# Refining a minibinder against Turpa_3767

The target is Turpa_3767, a bacterial nucleoid-associated protein, and the sequence used may represent just one domain of it.

Target sequence: MGLGDIKDMMSQMRAAQQQMKQVQKKLGDMRVSAETGGGTVKVTVDGEANLIDLEIDPALLDADEIKVLPKLIKKAIQSAQKDARKQVMSDMKGMLGNMM

Starting minibinder: MSEDERMLRNFRESLKIQFIIIILAKISGDPATKRLLRFLVRIFIPQQKEIIRRLEEILEESDDDDDDDDDDIEELKALLRESMRQMNDVVNN

The two are predicted to dock like this:
Amino acid sequence: MGLGDIKDMMSQMRAAQQQMKQVQKKLGDMRVSAETGGGTVKVTVDGEANLIDLEIDPALLDADEIKVLPKLIKKAIQSAQKDARKQVMSDMKGMLGNMM
Amino acid sequence: MSEDERMLRNFRESLKIQFIIIILAKISGDPATKRLLRFLVRIFIPQQKEIIRRLEEILEESDDDDDDDDDDIEELKALLRESMRQMNDVVNN
């Protein structure tokens, strides 16, 4: 093993670290939405599954409809988080191909 | 395939494994994902240790007092050890 190989390994390691930082930024910039209640509840998460936004149709806020709101919100969050995880896994496959 | 060529291939594979570990740890905390992370770290750590072992052999085989080569090898070993520490921290948190 020559000195050139060692320097190449260090360069590859530093390039991988930069690529990992870029991916972490992309995860925070990602937006994945899901809807429940026929579109009356919409949730948006980022690539790390953090809740970014919650939209509720005012028509849902009458006395009878408000009883189901917590369940609709929970389902929308779970669905958005599931979809975000799937998108990250798909994107990660492409990113690994570029590292190869 | 020579021992050095095998080690370089394993190093490149270990970088990909490291990438997978970091992403999976950020997107899910469920038990199945944690088991997969632990499995990946169990592959990653021996690969890094083997590279360090080979680098230490190279230092021992040197009859030359070229401090620049020794410094580069020591720096790479430090980077590999830090990477192993970070990956162990990912699966233990």

The site on the target is mostly helical and rich in methionine. It includes M1 in a loop, a stretch from L3 to L27, and another from R85 to M99. The 93-residue binder starts with its first helix against both stretches, while its second and third helices meet the N-terminal one.

Every structure and outcome here is computed, and none has been measured. Each candidate is made from the current lead and compared with it, beginning with the starting design. All substitutions are in the binder.

## Candidate 1: L15Q, S28T, L76I, L80T

Combining L15Q, S28T, L76I and L80T gives a large predicted loss, so the starting design remains the lead. Binder L15 packs against target Q12 and A16, whereas glutamine only grazes the surface. I76 loses leucine's contact with target I6, T80 scarcely reaches target M13, and T28 has no stable partner. Thinner nonpolar packing is a plausible cause, though no single substitution can be blamed.

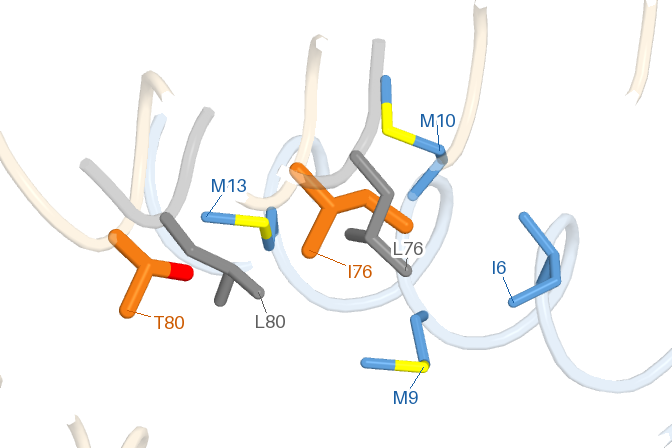
L76I and L80T beside target I6, M9, M10 and M13, with old side chains gray, new ones orange and target residues blue. These views use one predicted model apiece and draw its polar contacts as dashes; the text goes by what most predictions agree on, which may be fewer bonds.

## Candidate 2: I20P, L24M, I27V, G29E

The set I20P, L24M, I27V and G29E is predicted to strengthen binding, and becomes the current lead. Near the end of the first helix, P20 adds target M95 and M99 to the existing L96 contact. The flexible M24 reaches beyond target M89 to M92, K93 and L96, while V27 keeps target V88 and M89 and adds R85. In the following loop, E29 forms a salt bridge with target R85, where glycine had no steady contact. Broader coverage of the C-terminal stretch probably helps, but the credit belongs to the group.

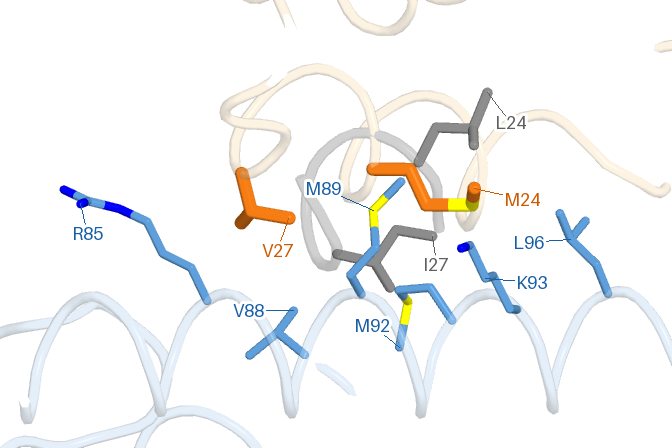
I27V and L24M beside target R85, V88, M89, M92, K93 and L96, with the old binder overlaid on the new pose.

## Candidate 3: I73K

I73K is predicted to destabilize the complex severely and is dropped. In the lead's third helix, I73 rests against target I6. With lysine, no reliable binding arrangement emerges, which suggests that this nonpolar contact accommodates a charge poorly.

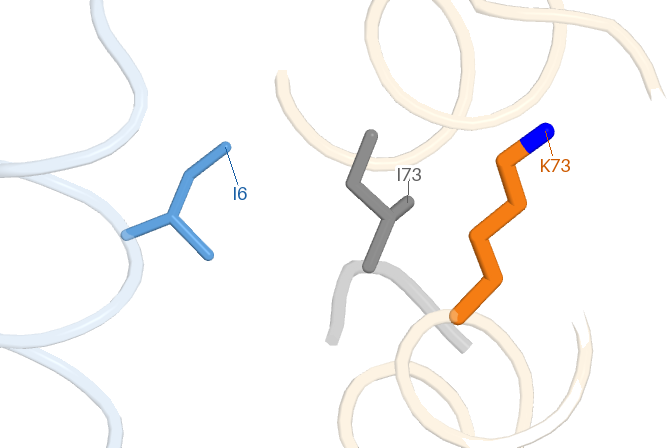
I73K beside target I6, with the variant overlaid on the earlier pose.

## Candidate 4: I51K

A large predicted loss follows from I51K, leaving the lead unchanged. Binder I51, in the second helix, packs against target M9. The variant cannot be placed on the target with confidence, so its contacts are unknown. The cost of burying a charged amine beside methionine is a likely explanation.

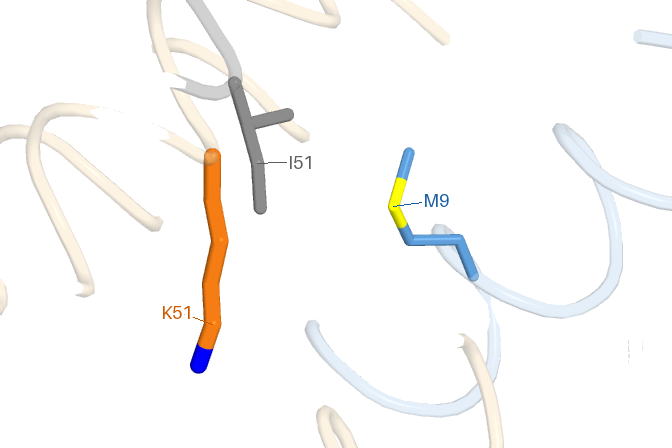
I51K beside target M9.

## Candidate 5: F11H, I23V, L76F

Together, F11H, I23V and L76F are computed to be strongly unfavorable and are not kept. Binder F11 covers target M9 and M13, but H11 has no steady contact in this model. V23 retains target M92 and adds L27, while F76 trades target I6 for M13. Binder P20 also loses target M95 and M99. With changes spread across the interface, the loss cannot be assigned to one position.

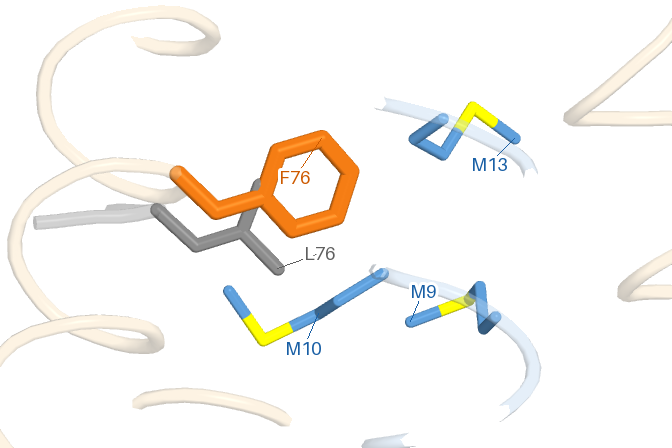
L76F beside target M9, M10 and M13, with the old binder overlaid on the new pose.

## Candidate 6: S28V

S28V is predicted to weaken binding sharply, so serine stays. Binder S28 lies in the loop after the first helix and touches target M89, and the valine variant yields no trustworthy pose. Although valine might seem a good partner for methionine, the loop may depend on the hydroxyl group. The contacts alone do not settle this.

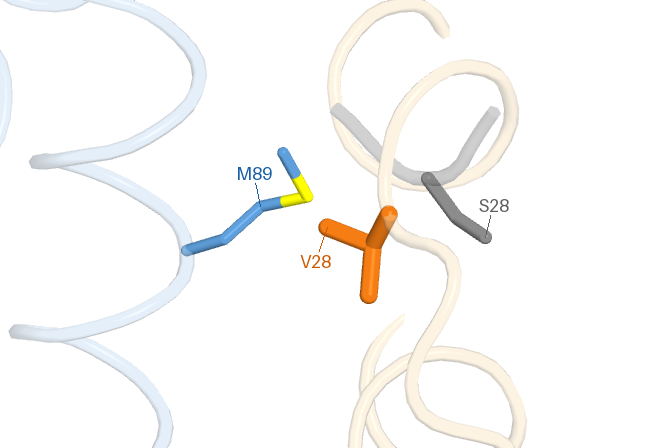
S28V beside target M89.

## Candidate 7: Q86Y

Q86Y is computed to be unfavorable and is set aside. At this third-helix position, glutamine and tyrosine both pack against target M20. The larger ring gains no new partner, and the contacts do not explain the loss.

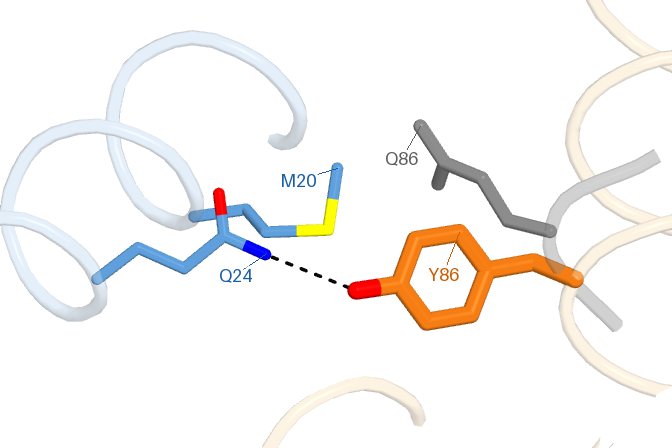
Q86Y beside target M20 and Q24.

## Candidate 8: M7L, K16A, K49E

With M7L, K16A and K49E, predicted binding is essentially unchanged, and the lead stands. L7 packs against target M1, which methionine only brushes, and binder L8 also picks up M1. Position 16 stays marginal to target M99, and position 49 has no steady target contact with either charge. These positions appear fairly tolerant, unless their effects cancel.

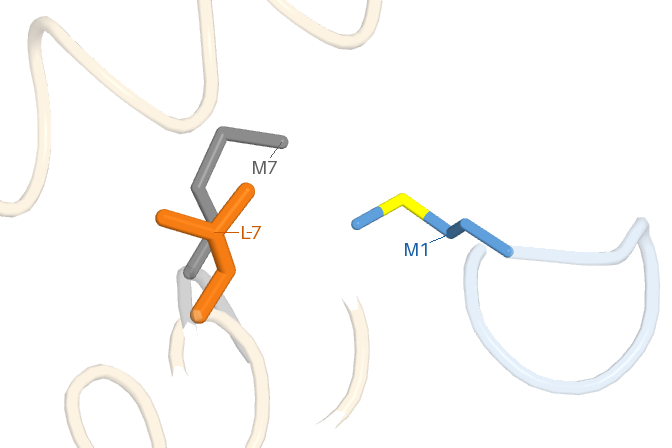
M7L beside target M1.

## Candidate 9: R12A, K16L, F19W, R54W

The combination R12A, K16L, F19W and R54W brings a large predicted loss and is discarded. A12 still touches target Q12, L16 meets target A16, and W54 adds target I6 to M1. However, W19 keeps only target M20, where phenylalanine also reaches V23. Binder D4 loses its hydrogen bond to the target M1 backbone, and binder L55 loses target I6. The bulky tryptophans may displace useful contacts, although neither is tested alone.

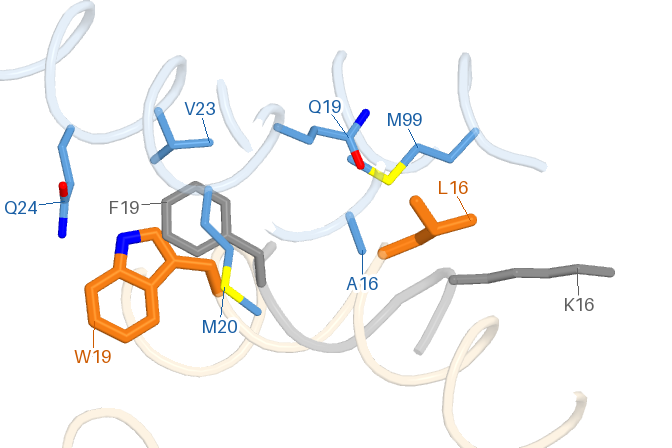
F19W and K16L beside target A16, Q19, M20, V23, Q24 and M99.

## Candidate 10: L8I, D70I, L79M

L8I, D70I and L79M together are predicted to stabilize the complex, making this the current lead. In the first helix, I8 retains target D5 and M9 and adds M1. In the third, the longer M79 keeps target M10 and M13 and extends to R14. Position 70 has no steady target contact before or after. Added reach with the old packing intact may account for the improvement.

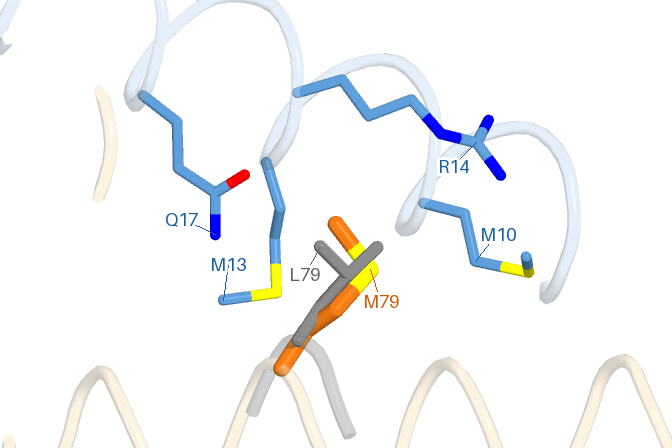
L79M beside target M10, M13, R14 and Q17.

## Candidate 11: L76N

L76N is computed to be highly unfavorable, and leucine is retained. Binder L76 sits against target I6, M9 and M10, whereas asparagine leaves that patch and touches only M13. New salt bridges, from binder R12 to target D8 and binder D72 to target R14, do not compensate. A small polar amide seems a poor match for this hydrophobic surface.

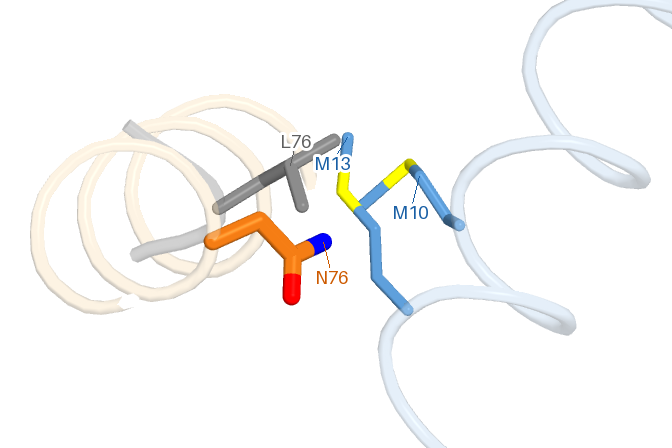
L76N beside target M10 and M13, with the old binder overlaid on the new pose.

## Candidate 12: F11H, F19I, S28T, D71A

A predicted gain comes from F11H, F19I, S28T and D71A, and all are carried forward. I19 adds target A16 and Q19 to the M20 and V23 contacts of phenylalanine, and nearby binder I23 gains target M20, V23 and L27. The smaller side chain may let the helices settle together. H11 preserves contact with target M9 and M13, T28 keeps target M89, and position 71 remains without a steady partner.

F11H and S28T both appeared in earlier losing combinations, so a group's outcome is no verdict on each member. Threonine resembles valine in shape but keeps a hydroxyl, consistent with a role for that group at position 28.

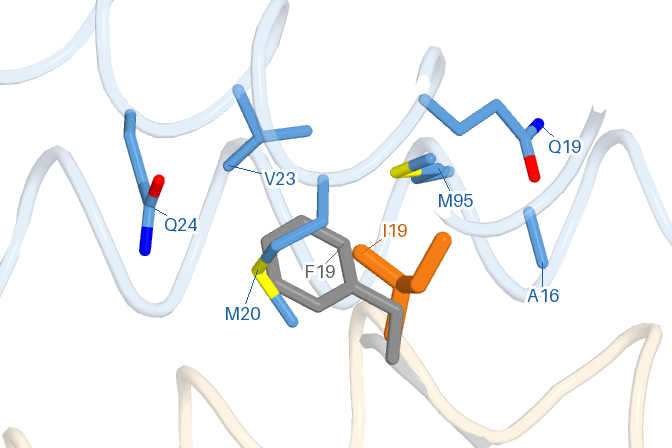
F19I beside target A16, Q19, M20, V23, Q24 and M95.

## Candidate 13: I19P, V27I, E29A, L80R

Introducing I19P, V27I, E29A and L80R is predicted to weaken binding greatly, and the lead is kept. No dependable pose results, so explanations rest on the lead's contacts. A proline next to binder P20 could distort the helix facing target M20, and isoleucine adds bulk beside target R85 and V88. Alanine cannot form the salt bridge to target R85, and arginine brings a charge to target M13. Any of these could contribute.

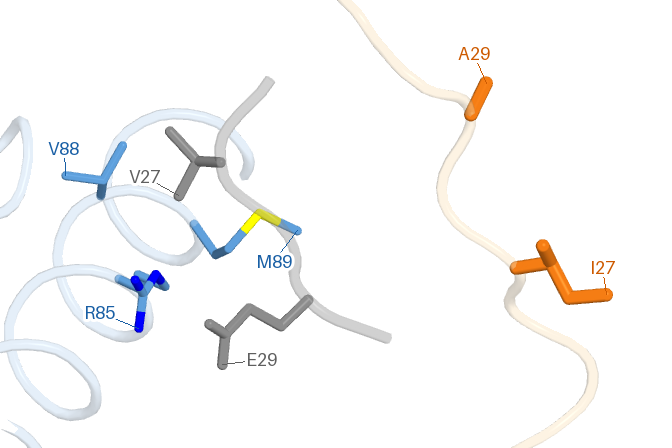
V27I and E29A beside target R85, V88 and M89, with the variant overlaid on the earlier pose.

## Candidate 14: D4Y, I8V, V27F

D4Y, I8V and V27F produce a large predicted loss and are rejected. Y4 still touches target M1 but lacks aspartate's hydrogen bond to its backbone. V8 and binder R54 both lose M1. At the other end of the first helix, F27 keeps target V88 but loses R85. The helix seems less well anchored at both ends.

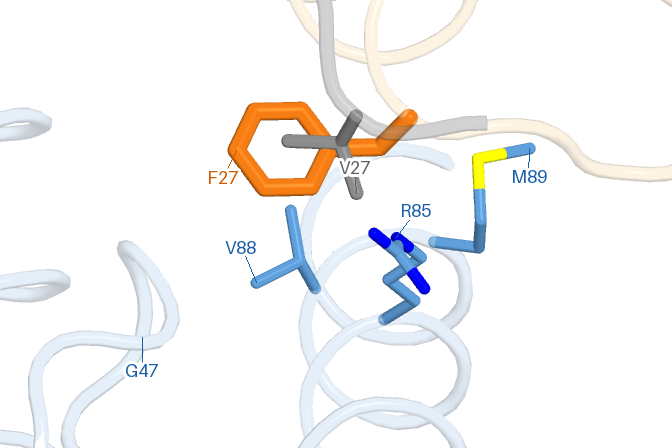
V27F beside target G47, R85, V88 and M89.

## Candidate 15: I8K

I8K is computed to be about neutral, so isoleucine stays. Lysine keeps the packing against target D5 and M9 and forms a salt bridge with D5, while target M1 loses contact with this position and with binder R54. The ion pair may offset the lost packing. Unlike at positions 51 and 73, lysine here has an acidic partner in the model.

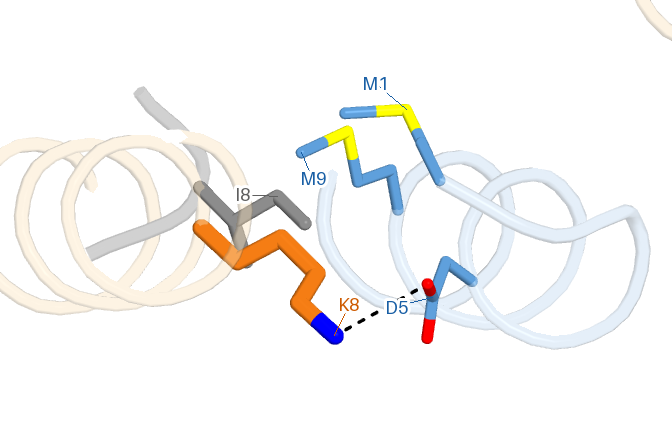
I8K beside target M1, D5 and M9.

## Candidate 16: M24L, V27I, E29D, E75D

The conservative set M24L, V27I, E29D and E75D is predicted to destabilize the complex and is not adopted. L24 keeps target M89 and M92, and I27 trades target R85 for M89. D29 preserves the salt bridge to target R85 but no longer packs against it. D75 loses glutamate's salt bridge to target R14 and only skims M10. The shorter acids may lack the necessary reach, though their effect is not isolated.

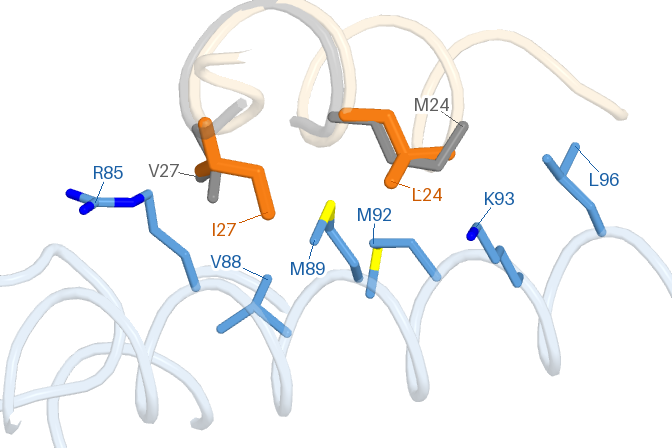
M24L and V27I beside target R85, V88, M89, M92, K93 and L96.

## Candidate 17: V41L

V41L is computed to be favorable and becomes the current lead. Neither residue at this second-helix position makes steady target contact. Elsewhere, binder M79 gains target Q17, while binder I19, I23 and V27 lose target V23, L27 and R85, respectively. These shifts do not explain the gain, which may arise from packing within the binder.

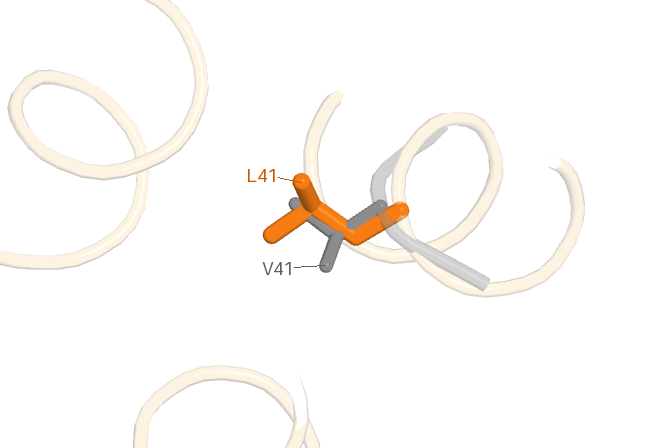
V41L, with no target residue near enough to be shown.

## Candidate 18: I8D, L15V, V27A

Making I8D, L15V and V27A together is predicted to weaken binding drastically, and none is kept. The variant has no credible pose. Judging from the lead, aspartate would face the like charge of target D5. Valine would offer less surface to target Q12, M13 and A16, as would alanine to target V88 and M89. Repulsion and reduced packing are both plausible causes.

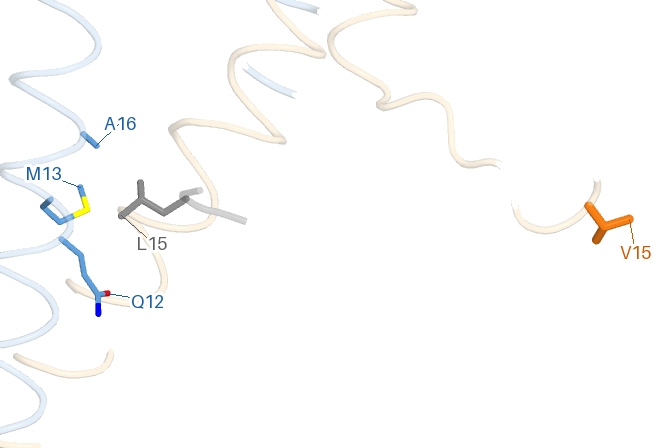
L15V beside target Q12, M13 and A16, with the variant overlaid on the earlier pose.

## Candidate 19: L76F

On its own, L76F leaves predicted binding about the same, and the lead is unchanged. Phenylalanine keeps target M9 and M10 but loses I6. Binder H11 gains a hydrogen bond to the target M9 backbone, while binder L15 loses target A16 and binder I51 loses target M9. In this background, position 76 appears to tolerate an aromatic ring, in contrast to the earlier polar amide.

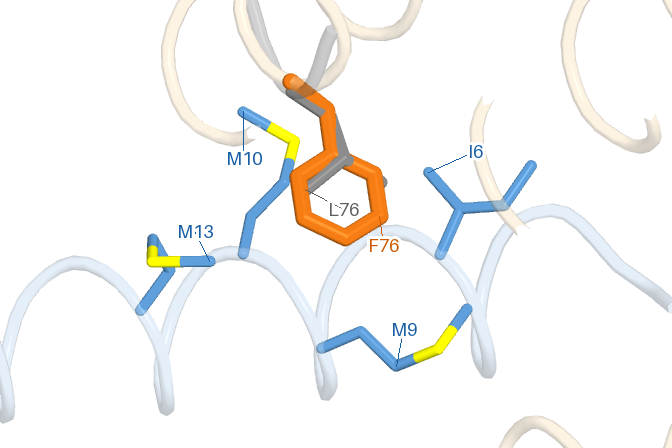
L76F beside target I6, M9, M10 and M13.

## The final design and what the target wants

Candidate 17 is the best design overall, with a large predicted gain over the start and a confidently modelled interface. It carries L8I, F11H, F19I, I20P, L24M, I27V, S28T, G29E, V41L, D70I, D71A and L79M.

Final sequence: MSEDERMIRNHRESLKIQIPIIIMAKVTEDPATKRLLRFLLRIFIPQQKEIIRRLEEILEESDDDDDDDIADIEELKAMLRESMRQMNDVVNN

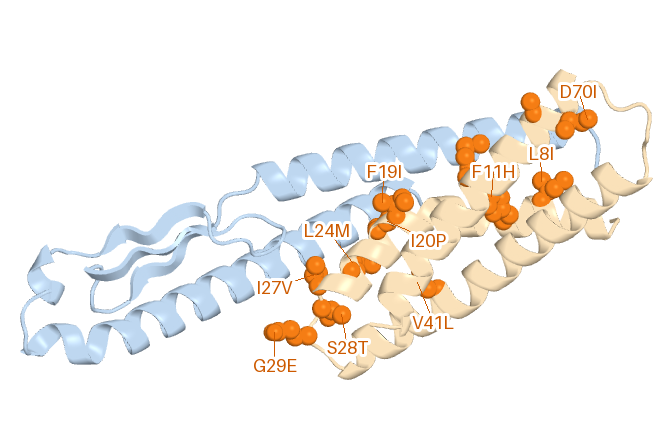
The final complex, with the target pale blue, the binder pale orange and side chains that differ from the start as orange spheres.

The predictions favor broad nonpolar coverage of the target's methionine-rich helices. Binder I51, I73 and L76 cover the patch formed by target I6, M9 and M10, and single substitutions give the clearest evidence that these positions need hydrophobic side chains. Binder L15, M79 and L80 continue the surface over target M13, and I19 and I23 meet target M20. Against the C-terminal stretch, the favored group is binder P20, M24 and V27, spanning target V88 to M99.

Polar groups are favored where they have partners: binder D4 with the target M1 backbone, E29 with target R85, and E75 with target R14. Position 8 accepts isoleucine or lysine, loop position 28 appears to prefer serine or threonine, and leucine is favored over valine at position 41, outside the interface.

The predictions argue against lysine at binder positions 51 and 73, asparagine at 76, valine at 28 and tyrosine at 86. With less certainty, because these were tested only in groups, they also discourage an acid facing target D5, smaller or polar residues at 15 and 80, shortened acids at 29 and 75, and bulky rings at 19 and 27.